The target is a coil-containing protein, represented here by a sequence that may be a single domain of it. Its binding site is a surface of β-strands and adjoining loops that mixes hydrophobic, aromatic and charged side chains. All structures and binding outcomes described here come from computation, and none has been measured.

Target sequence: MNIDKVETQTEHQEEMSALISANRMNESVDEFLAGLKVENEWNGEGLPPVGAIYTLDPNHDVELLCKYSSKYVVIGEMLPKERYNGVEVVIDTFAQRDRVFRKPETPQQREERERLECIKKMYIDGNVDGSKSDLLVFSIEGILANLYDAGYRKGVK

The starting design, a minibinder of 87 residues: MMSAEEEVDEFVRKYPELAEELEKLLELAKLMKKGNPDARKKFIRKFAEIVEIMREEGLGEEAVEEFYRLARALSGNPKFEFEFFFR

A model of the two together, with the target as the first chain:
Amino acid sequence: MNIDKVETQTEHQEEMSALISANRMNESVDEFLAGLKVENEWNGEGLPPVGAIYTLDPNHDVELLCKYSSKYVVIGEMLPKERYNGVEVVIDTFAQRDRVFRKPETPQQREERERLECIKKMYIDGNVDGSKSDLLVFSIEGILANLYDAGYRKGVK
Amino acid sequence: MMSAEEEVDEFVRKYPELAEELEKLLELAKLMKKGNPDARKKFIRKFAEIVEIMREEGLGEEAVEEFYRLARALSGNPKFEFEFFFR
Repeated sequence: MNIDKVETQTEHQEEMSALISANRMNESVDEFLAGLKVENEWNGEGLPPVGAIYTLDPNHDVELLCKYSSKYVVIGEMLPKERYNGVEVVIDTFAQRDRVFRKPETPQQREERERLECIKKMYIDGNVDGSKSDLLVFSIEGILANLYDAGYRKGVK
Repeated sequence: MMSAEEEVDEFVRKYPELAEELEKLLELAKLMKKGNPDARKKFIRKFAEIVEIMREEGLGEEAVEEFYRLARALSGNPKFEFEFFFR
């Protein structure tokens, strides 16, 4: 009934042990490679499939490798594995409906988000009523004075 | 404070359709107490499968919350690992 005949029990045990070890190594590599393929194919909408890398809004920094995905539960392993020691985050999609699964930001997307956040802060700081400057009467110069007073300076790098 | 087996038995009396899966979850919890590193991940997977069964069968939020409390008690160290699981 077994595919491979083993002449002795010791030889069979050694062959099975070697096969199990080789199979474990190959399964680990295959799992990693499958994760890379799924990540490239997931469009970021809905629940991540197994192997996708995602973040949980509003956090942009902690990446998760999806290890389990169903209608009701998603489990992700925190990356990098060495830093987080294989800790897994479990999301019950019905109990935590406000959780949004996103693709990790590209470096360009992160730069644009940070730029827009900075611009929003500048708009708020530039439109402060009661600045020290007498120039503030709905004018460009008044806004610039408010920004100067808030500490905005030309970057020297 | 009830033992893990007593808590499982009480839960099974309310939800007898889950008895087989809860017995498996309890066995994984015992292996976790012995320090088996593979048992922790298997426990988490069985936990997820039970949640899926409960939600697919429509047992309601109260039943799922009761199961969460049971799973936290079984885990042996629910504070750290379940903080990531229940947020």

The binder lays its third helix across the site. Ile44, Ala48 and Val51 of this helix cover the target's Ile75, Tyr68 and Val73, while Glu52, Arg55 and Glu56 make polar contacts around the target's Ser70, Tyr72 and Asp92. The fourth helix and the C-terminal loop also contribute. Both chains have a Tyr68, and the binder's hydrogen-bonds to target Asp92. Each variant is compared with the parent sequence, the best design up to that point.

R40I, in the third helix, leaves predicted binding essentially unchanged. The binder's arginine only grazes the target's Asn85, Gly86 and Val87, and isoleucine makes no lasting contact. In this pose, the position seems too peripheral for its charge to matter, and the parent sequence keeps arginine.

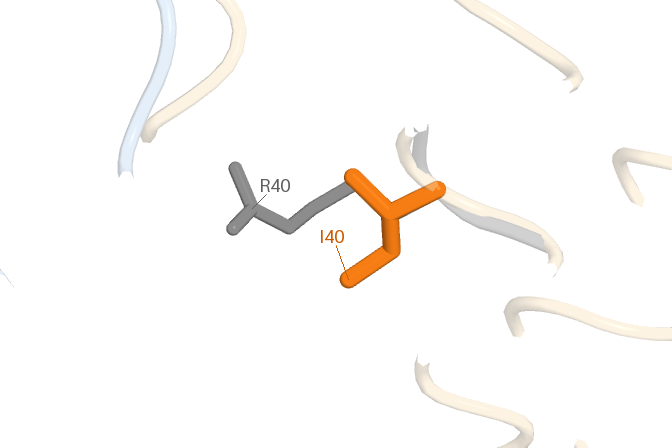
R40I, with no target residue near enough to draw; close-ups show the old side chain in gray, the new one in orange and target residues in blue. Here and below, any dashes link polar atoms that lie close in one sampled model; the discussion ignores those that don't recur across predictions.

The I44Y variant is predicted to bind worse and is dropped. Isoleucine rests against target Ile75, whereas tyrosine also reaches target Tyr68 and hydrogen-bonds to Glu88. The binder moves, gaining backbone hydrogen bonds to the target's Glu88 and Val90, but its Lys41 and Arg45 lose their salt bridges and its Glu52 loses a hydrogen bond to target Tyr68. The bulky ring probably makes its own contacts at the expense of its neighbors'.

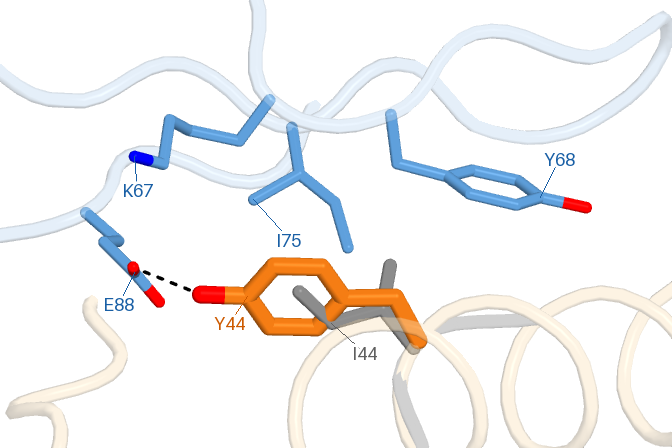
I44Y beside the target's Lys67, Tyr68, Ile75 and Glu88.

E56Y also comes out behind in the prediction. The glutamate, further along the same helix, lies against target Tyr72 and hydrogen-bonds to it. With tyrosine in its place, the binder resettles and the new ring merely brushes Tyr72 and Leu19 of the target. A specific polar contact has apparently been given up with no aromatic stacking in return, so glutamate stays.

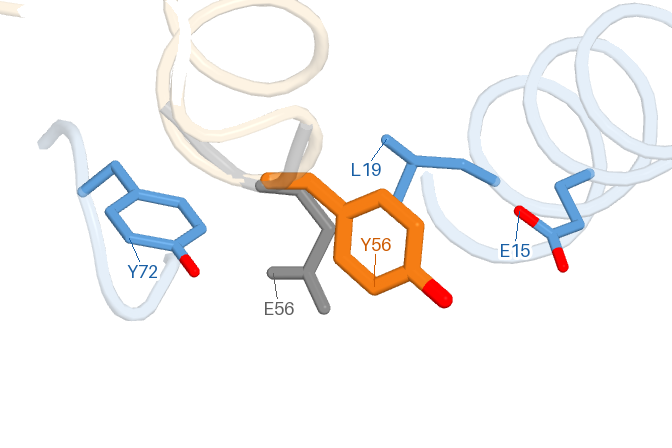
E56Y with the target's Glu15, Leu19 and Tyr72.

With F84M, in the C-terminal loop, predicted binding is about the same. Phenylalanine touches target Val89, while the flexible methionine finds no stable partner. In the adjusted pose, binder Lys41 comes to lie against target Glu88. The ring's contact appears dispensable, although the edit brings no gain and is not kept.

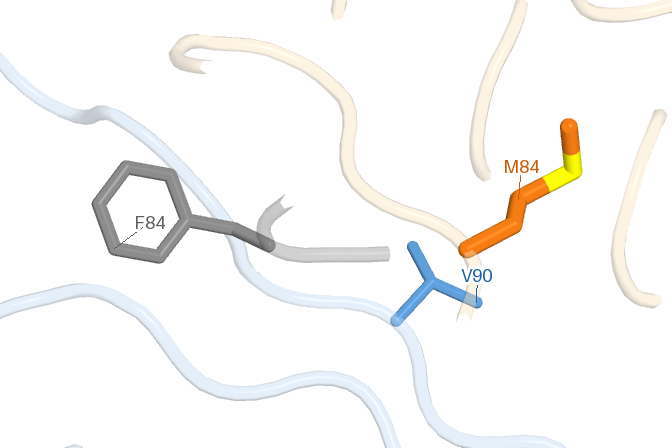
F84M near the target's Val90.

F47Y is computed to be unfavorable. This phenylalanine of the third helix only just reaches target Val90, and tyrosine keeps no consistent contact. The binder shifts, and its Tyr68 loses both its hydrogen bond and its packing with target Asp92. The added hydroxyl may fit poorly beside a nonpolar surface, with the cost paid elsewhere in the interface. Phenylalanine is retained.

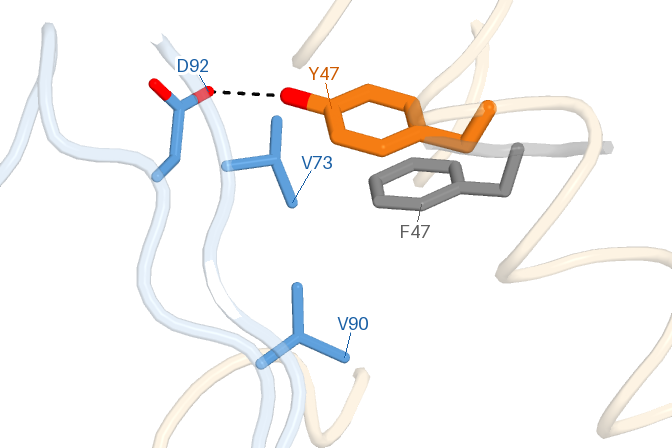
F47Y with the target's Val73, Val90 and Asp92.

E52D comes out ahead in the prediction and becomes the parent sequence. Glutamate hydrogen-bonds to the target's Tyr68 and Ser70, lying against both and against Tyr72. Aspartate, one methylene shorter, preserves the hydrogen bonds without that packing, and binder Phe84 slips away from target Val89. The contacts alone do not explain the gain. One possibility is that the shorter side chain presents its carboxylate to the same partners with less flexibility to surrender.

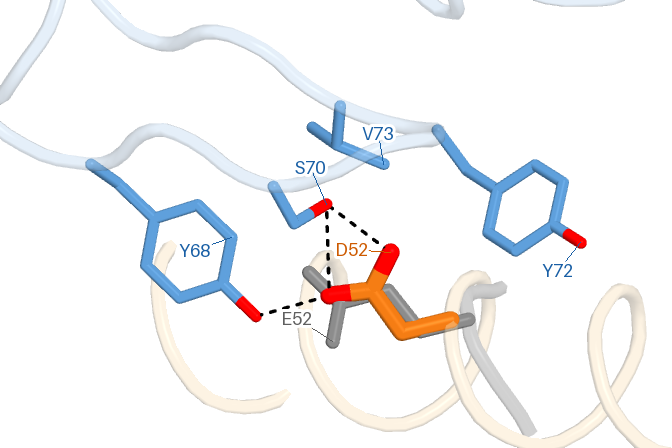
E52D among the target's Tyr68, Ser70, Tyr72 and Val73.

Predicted binding is reduced by E56K, which is discarded. Lysine still lies along target Tyr72 but lacks the glutamate's hydrogen bond. As the binder moves, its Arg45 parts from target Tyr68 and its Ala48 from Val73. The lost hydrogen bond is a likely cause, as with tyrosine here, and a positive charge near target Lys71 may add to the penalty.

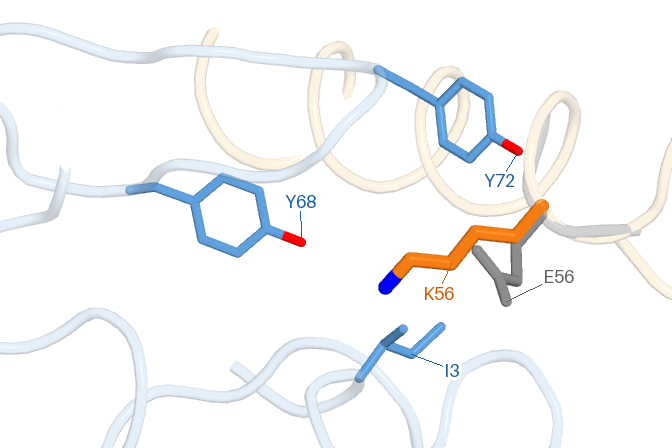
E56K with the target's Ile3, Tyr68 and Tyr72.

The I44T variant is predicted to bind about as well as the parent sequence, which stays as it is. Threonine, smaller and more polar, replaces packing against target Ile75 with glancing contacts to Ile75, Glu88 and Val90. The pose changes, and binder Phe85 meets target Ile91. Together with I44Y, this suggests that the position accepts a smaller side chain more readily than a larger one.

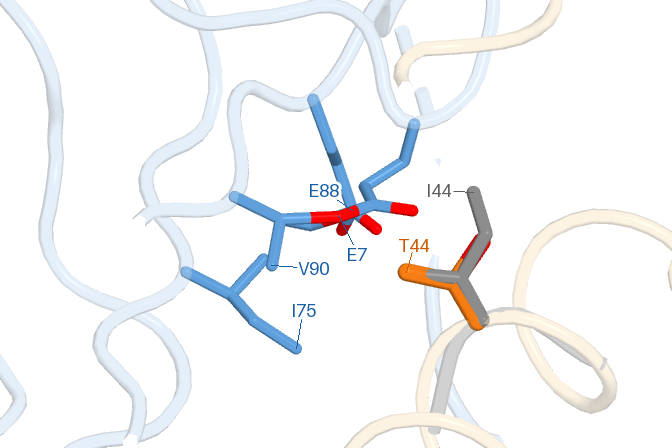
I44T with the target's Glu7, Ile75, Glu88 and Val90.

D52W scores far below the parent sequence in the prediction and is rejected. Tryptophan leans on target Tyr72 but gives up the aspartate's hydrogen bonds to target Tyr68 and Ser70. In the displaced binder, Glu56 gains a salt bridge to target Lys71, while Lys41 loses its bridge to target Glu77 and Phe84 leaves target Val90. This spot seems to call for a compact hydrogen-bond acceptor, a role that a large indole cannot fill.

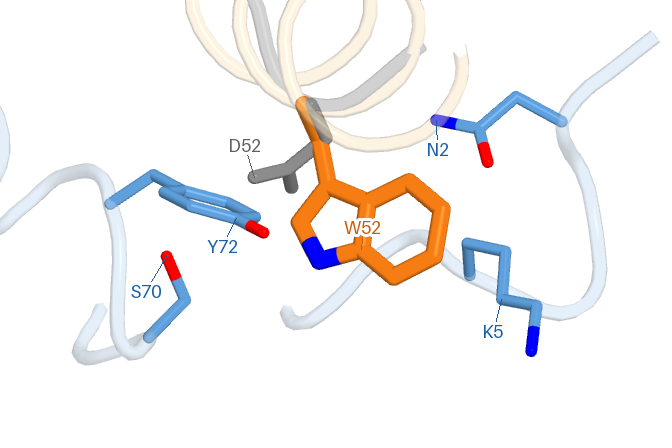
D52W with the target's Asn2, Lys5, Ser70 and Tyr72.

V51P is computed to be strongly unfavorable. Valine sits against target Val73, and with proline the prediction yields no reliable arrangement of the complex. Proline lacks a backbone amide hydrogen and tends to kink a helix, so it probably distorts the very segment that carries most of the interface. Valine remains.

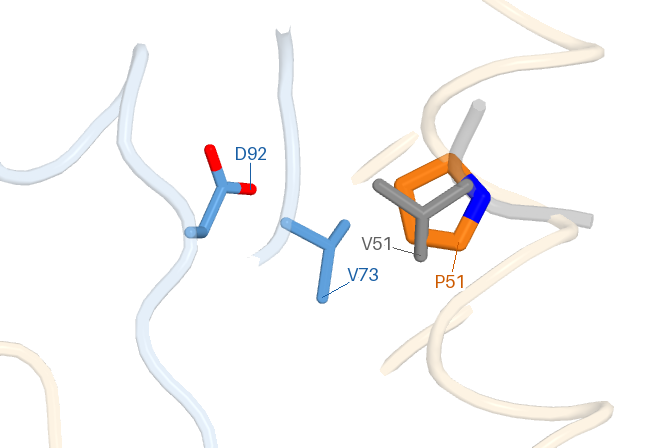
V51P, overlaid on the parent's pose, with the target's Val73 and Asp92.

The E56M variant is predicted to bind worse and is set aside. Methionine maintains contact with target Tyr72 but not the hydrogen bond, and the repositioned binder no longer holds Ile44 against target Ile75. Aromatic, basic and nonpolar replacements have now all lost that hydrogen bond and all fallen behind, which points to the carboxylate as the useful feature.

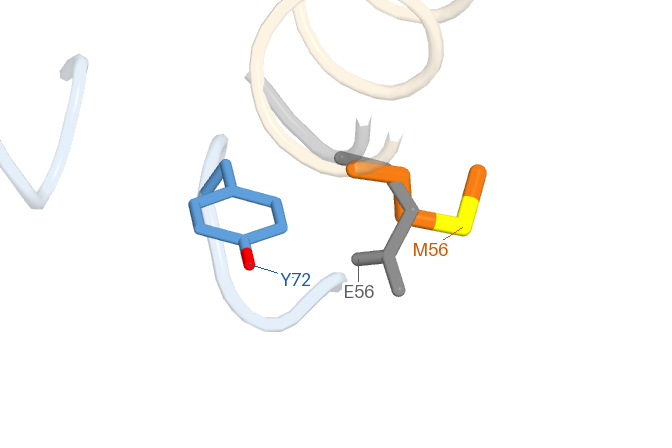
E56M next to the target's Tyr72.

E61L, in the fourth helix, sharply reduces predicted binding and is not adopted. The parent's glutamate lies against target Phe94, seemingly a natural partner for leucine, yet the variant has no dependable binding pose. The contacts offer no clear explanation. A nonpolar neighbor is evidently no guarantee that a nonpolar edit will help.

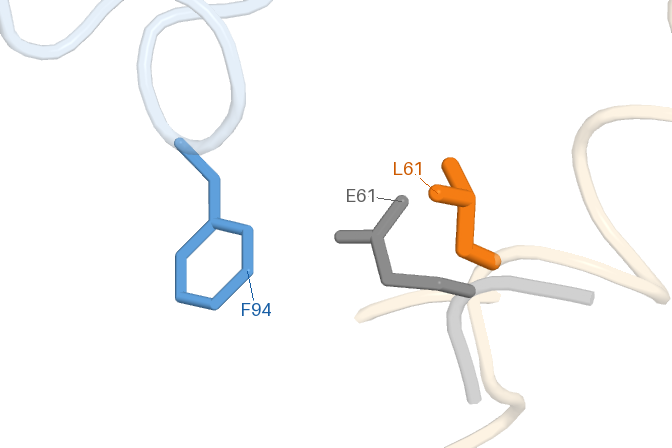
E61L beside the target's Phe94.

E61Y comes out behind in the prediction as well, though less severely. Tyrosine fails to maintain the contact with target Phe94, and the binder changes position. Both replacements remove a negative charge, so the glutamate may help through electrostatics or by stabilizing its own helix, but neither role is established. It stays in the parent sequence.

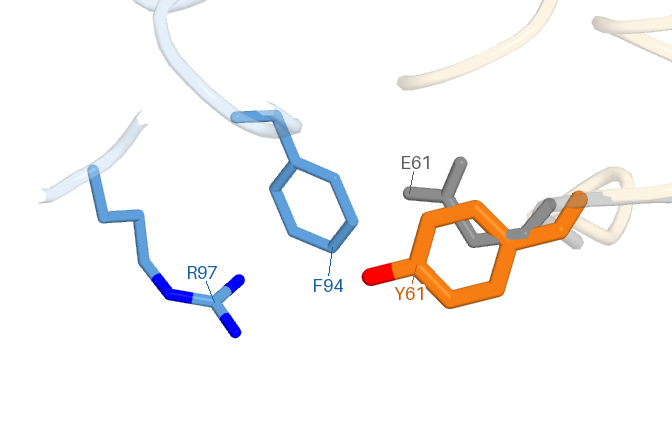
E61Y with the target's Phe94 and Arg97.

R40I, now made in the parent sequence that carries Asp52, again leaves predicted binding about level. Arginine skims target Val87 and isoleucine has no persistent partner. The binder shifts, and its Lys41 forms a salt bridge with target Glu88, perhaps offsetting any loss. Arginine is kept.

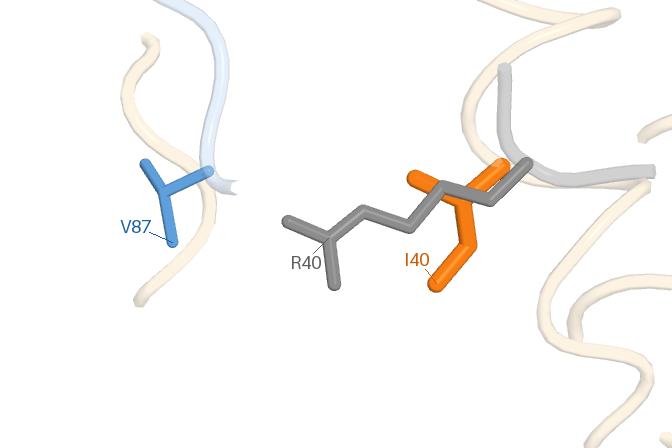
R40I near the target's Val87.

Predicted binding is improved by A48G, which joins E52D in the parent sequence. Alanine's methyl group presses on the target's Tyr68 and Val73, whereas glycine only lightly meets these residues and Ile75. The binder reseats itself: its Arg40 now forms a salt bridge with target Glu88, and its Lys41 exchanges target Glu77 for Glu31. Glycine usually costs a helix some stability, but here removing the methyl may let the helix settle more comfortably on the strands.

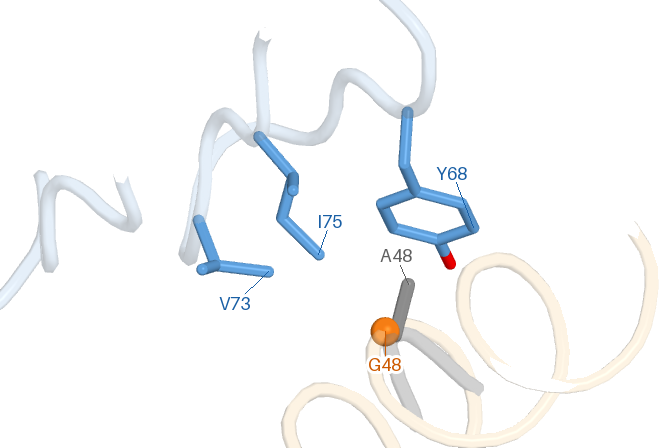
A48G facing the target's Tyr68, Val73 and Ile75.

R45V makes no appreciable difference to predicted binding and is not carried forward. Valine contacts target Tyr68 just as arginine does, although binder Lys41 loses its salt bridge to target Glu31. Nonpolar contact with the ring appears sufficient at this position, and the Lys41 bridge seems to contribute little.

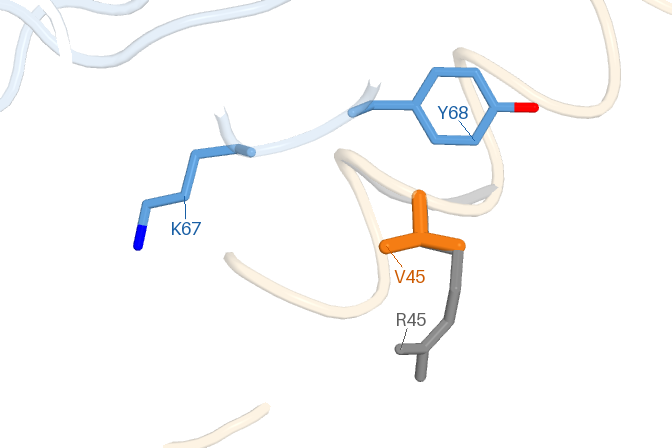
R45V with the target's Lys67 and Tyr68.

The best design overall combines E52D and A48G. It scores far above the starting design in the prediction, and its interface is modelled with confidence.

Final sequence: MMSAEEEVDEFVRKYPELAEELEKLLELAKLMKKGNPDARKKFIRKFGEIVDIMREEGLGEEAVEEFYRLARALSGNPKFEFEFFFR

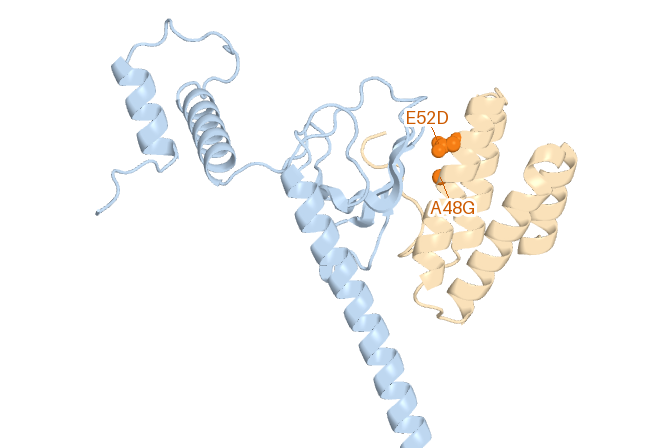
The final complex, with the target in pale blue, the binder in pale orange and the positions changed from the start as orange spheres.

For this target, the predictions favor an unbroken helix lying across Tyr68, Val73 and Ile75. On the binder, that means glycine at 48, a compact residue such as isoleucine or threonine at 44, phenylalanine at 47 and valine at 51. Two carboxylates appear to anchor the helix: Asp52 hydrogen-bonds to the target's Tyr68 and Ser70, and Glu56 hydrogen-bonds to target Tyr72 and, in the final model, pairs with Lys71. Glutamate is also preferred at binder position 61, even though it ends up near the like-charged target Asp92.

The final model further places binder Arg55 and Tyr68 against target Asp92, with Phe82, Phe85 and Phe86 of the binder's loop on nearby hydrophobic residues, though no variant tests these positions. Binder positions 45 and 84 tolerate the edits tried, as does 40 before A48G gives it a salt bridge. The predictions argue against proline in the contact helix, tyrosine at 44 or 47, and trading the carboxylate at 52, 56 or 61 for a large or nonpolar side chain, or for lysine at 56.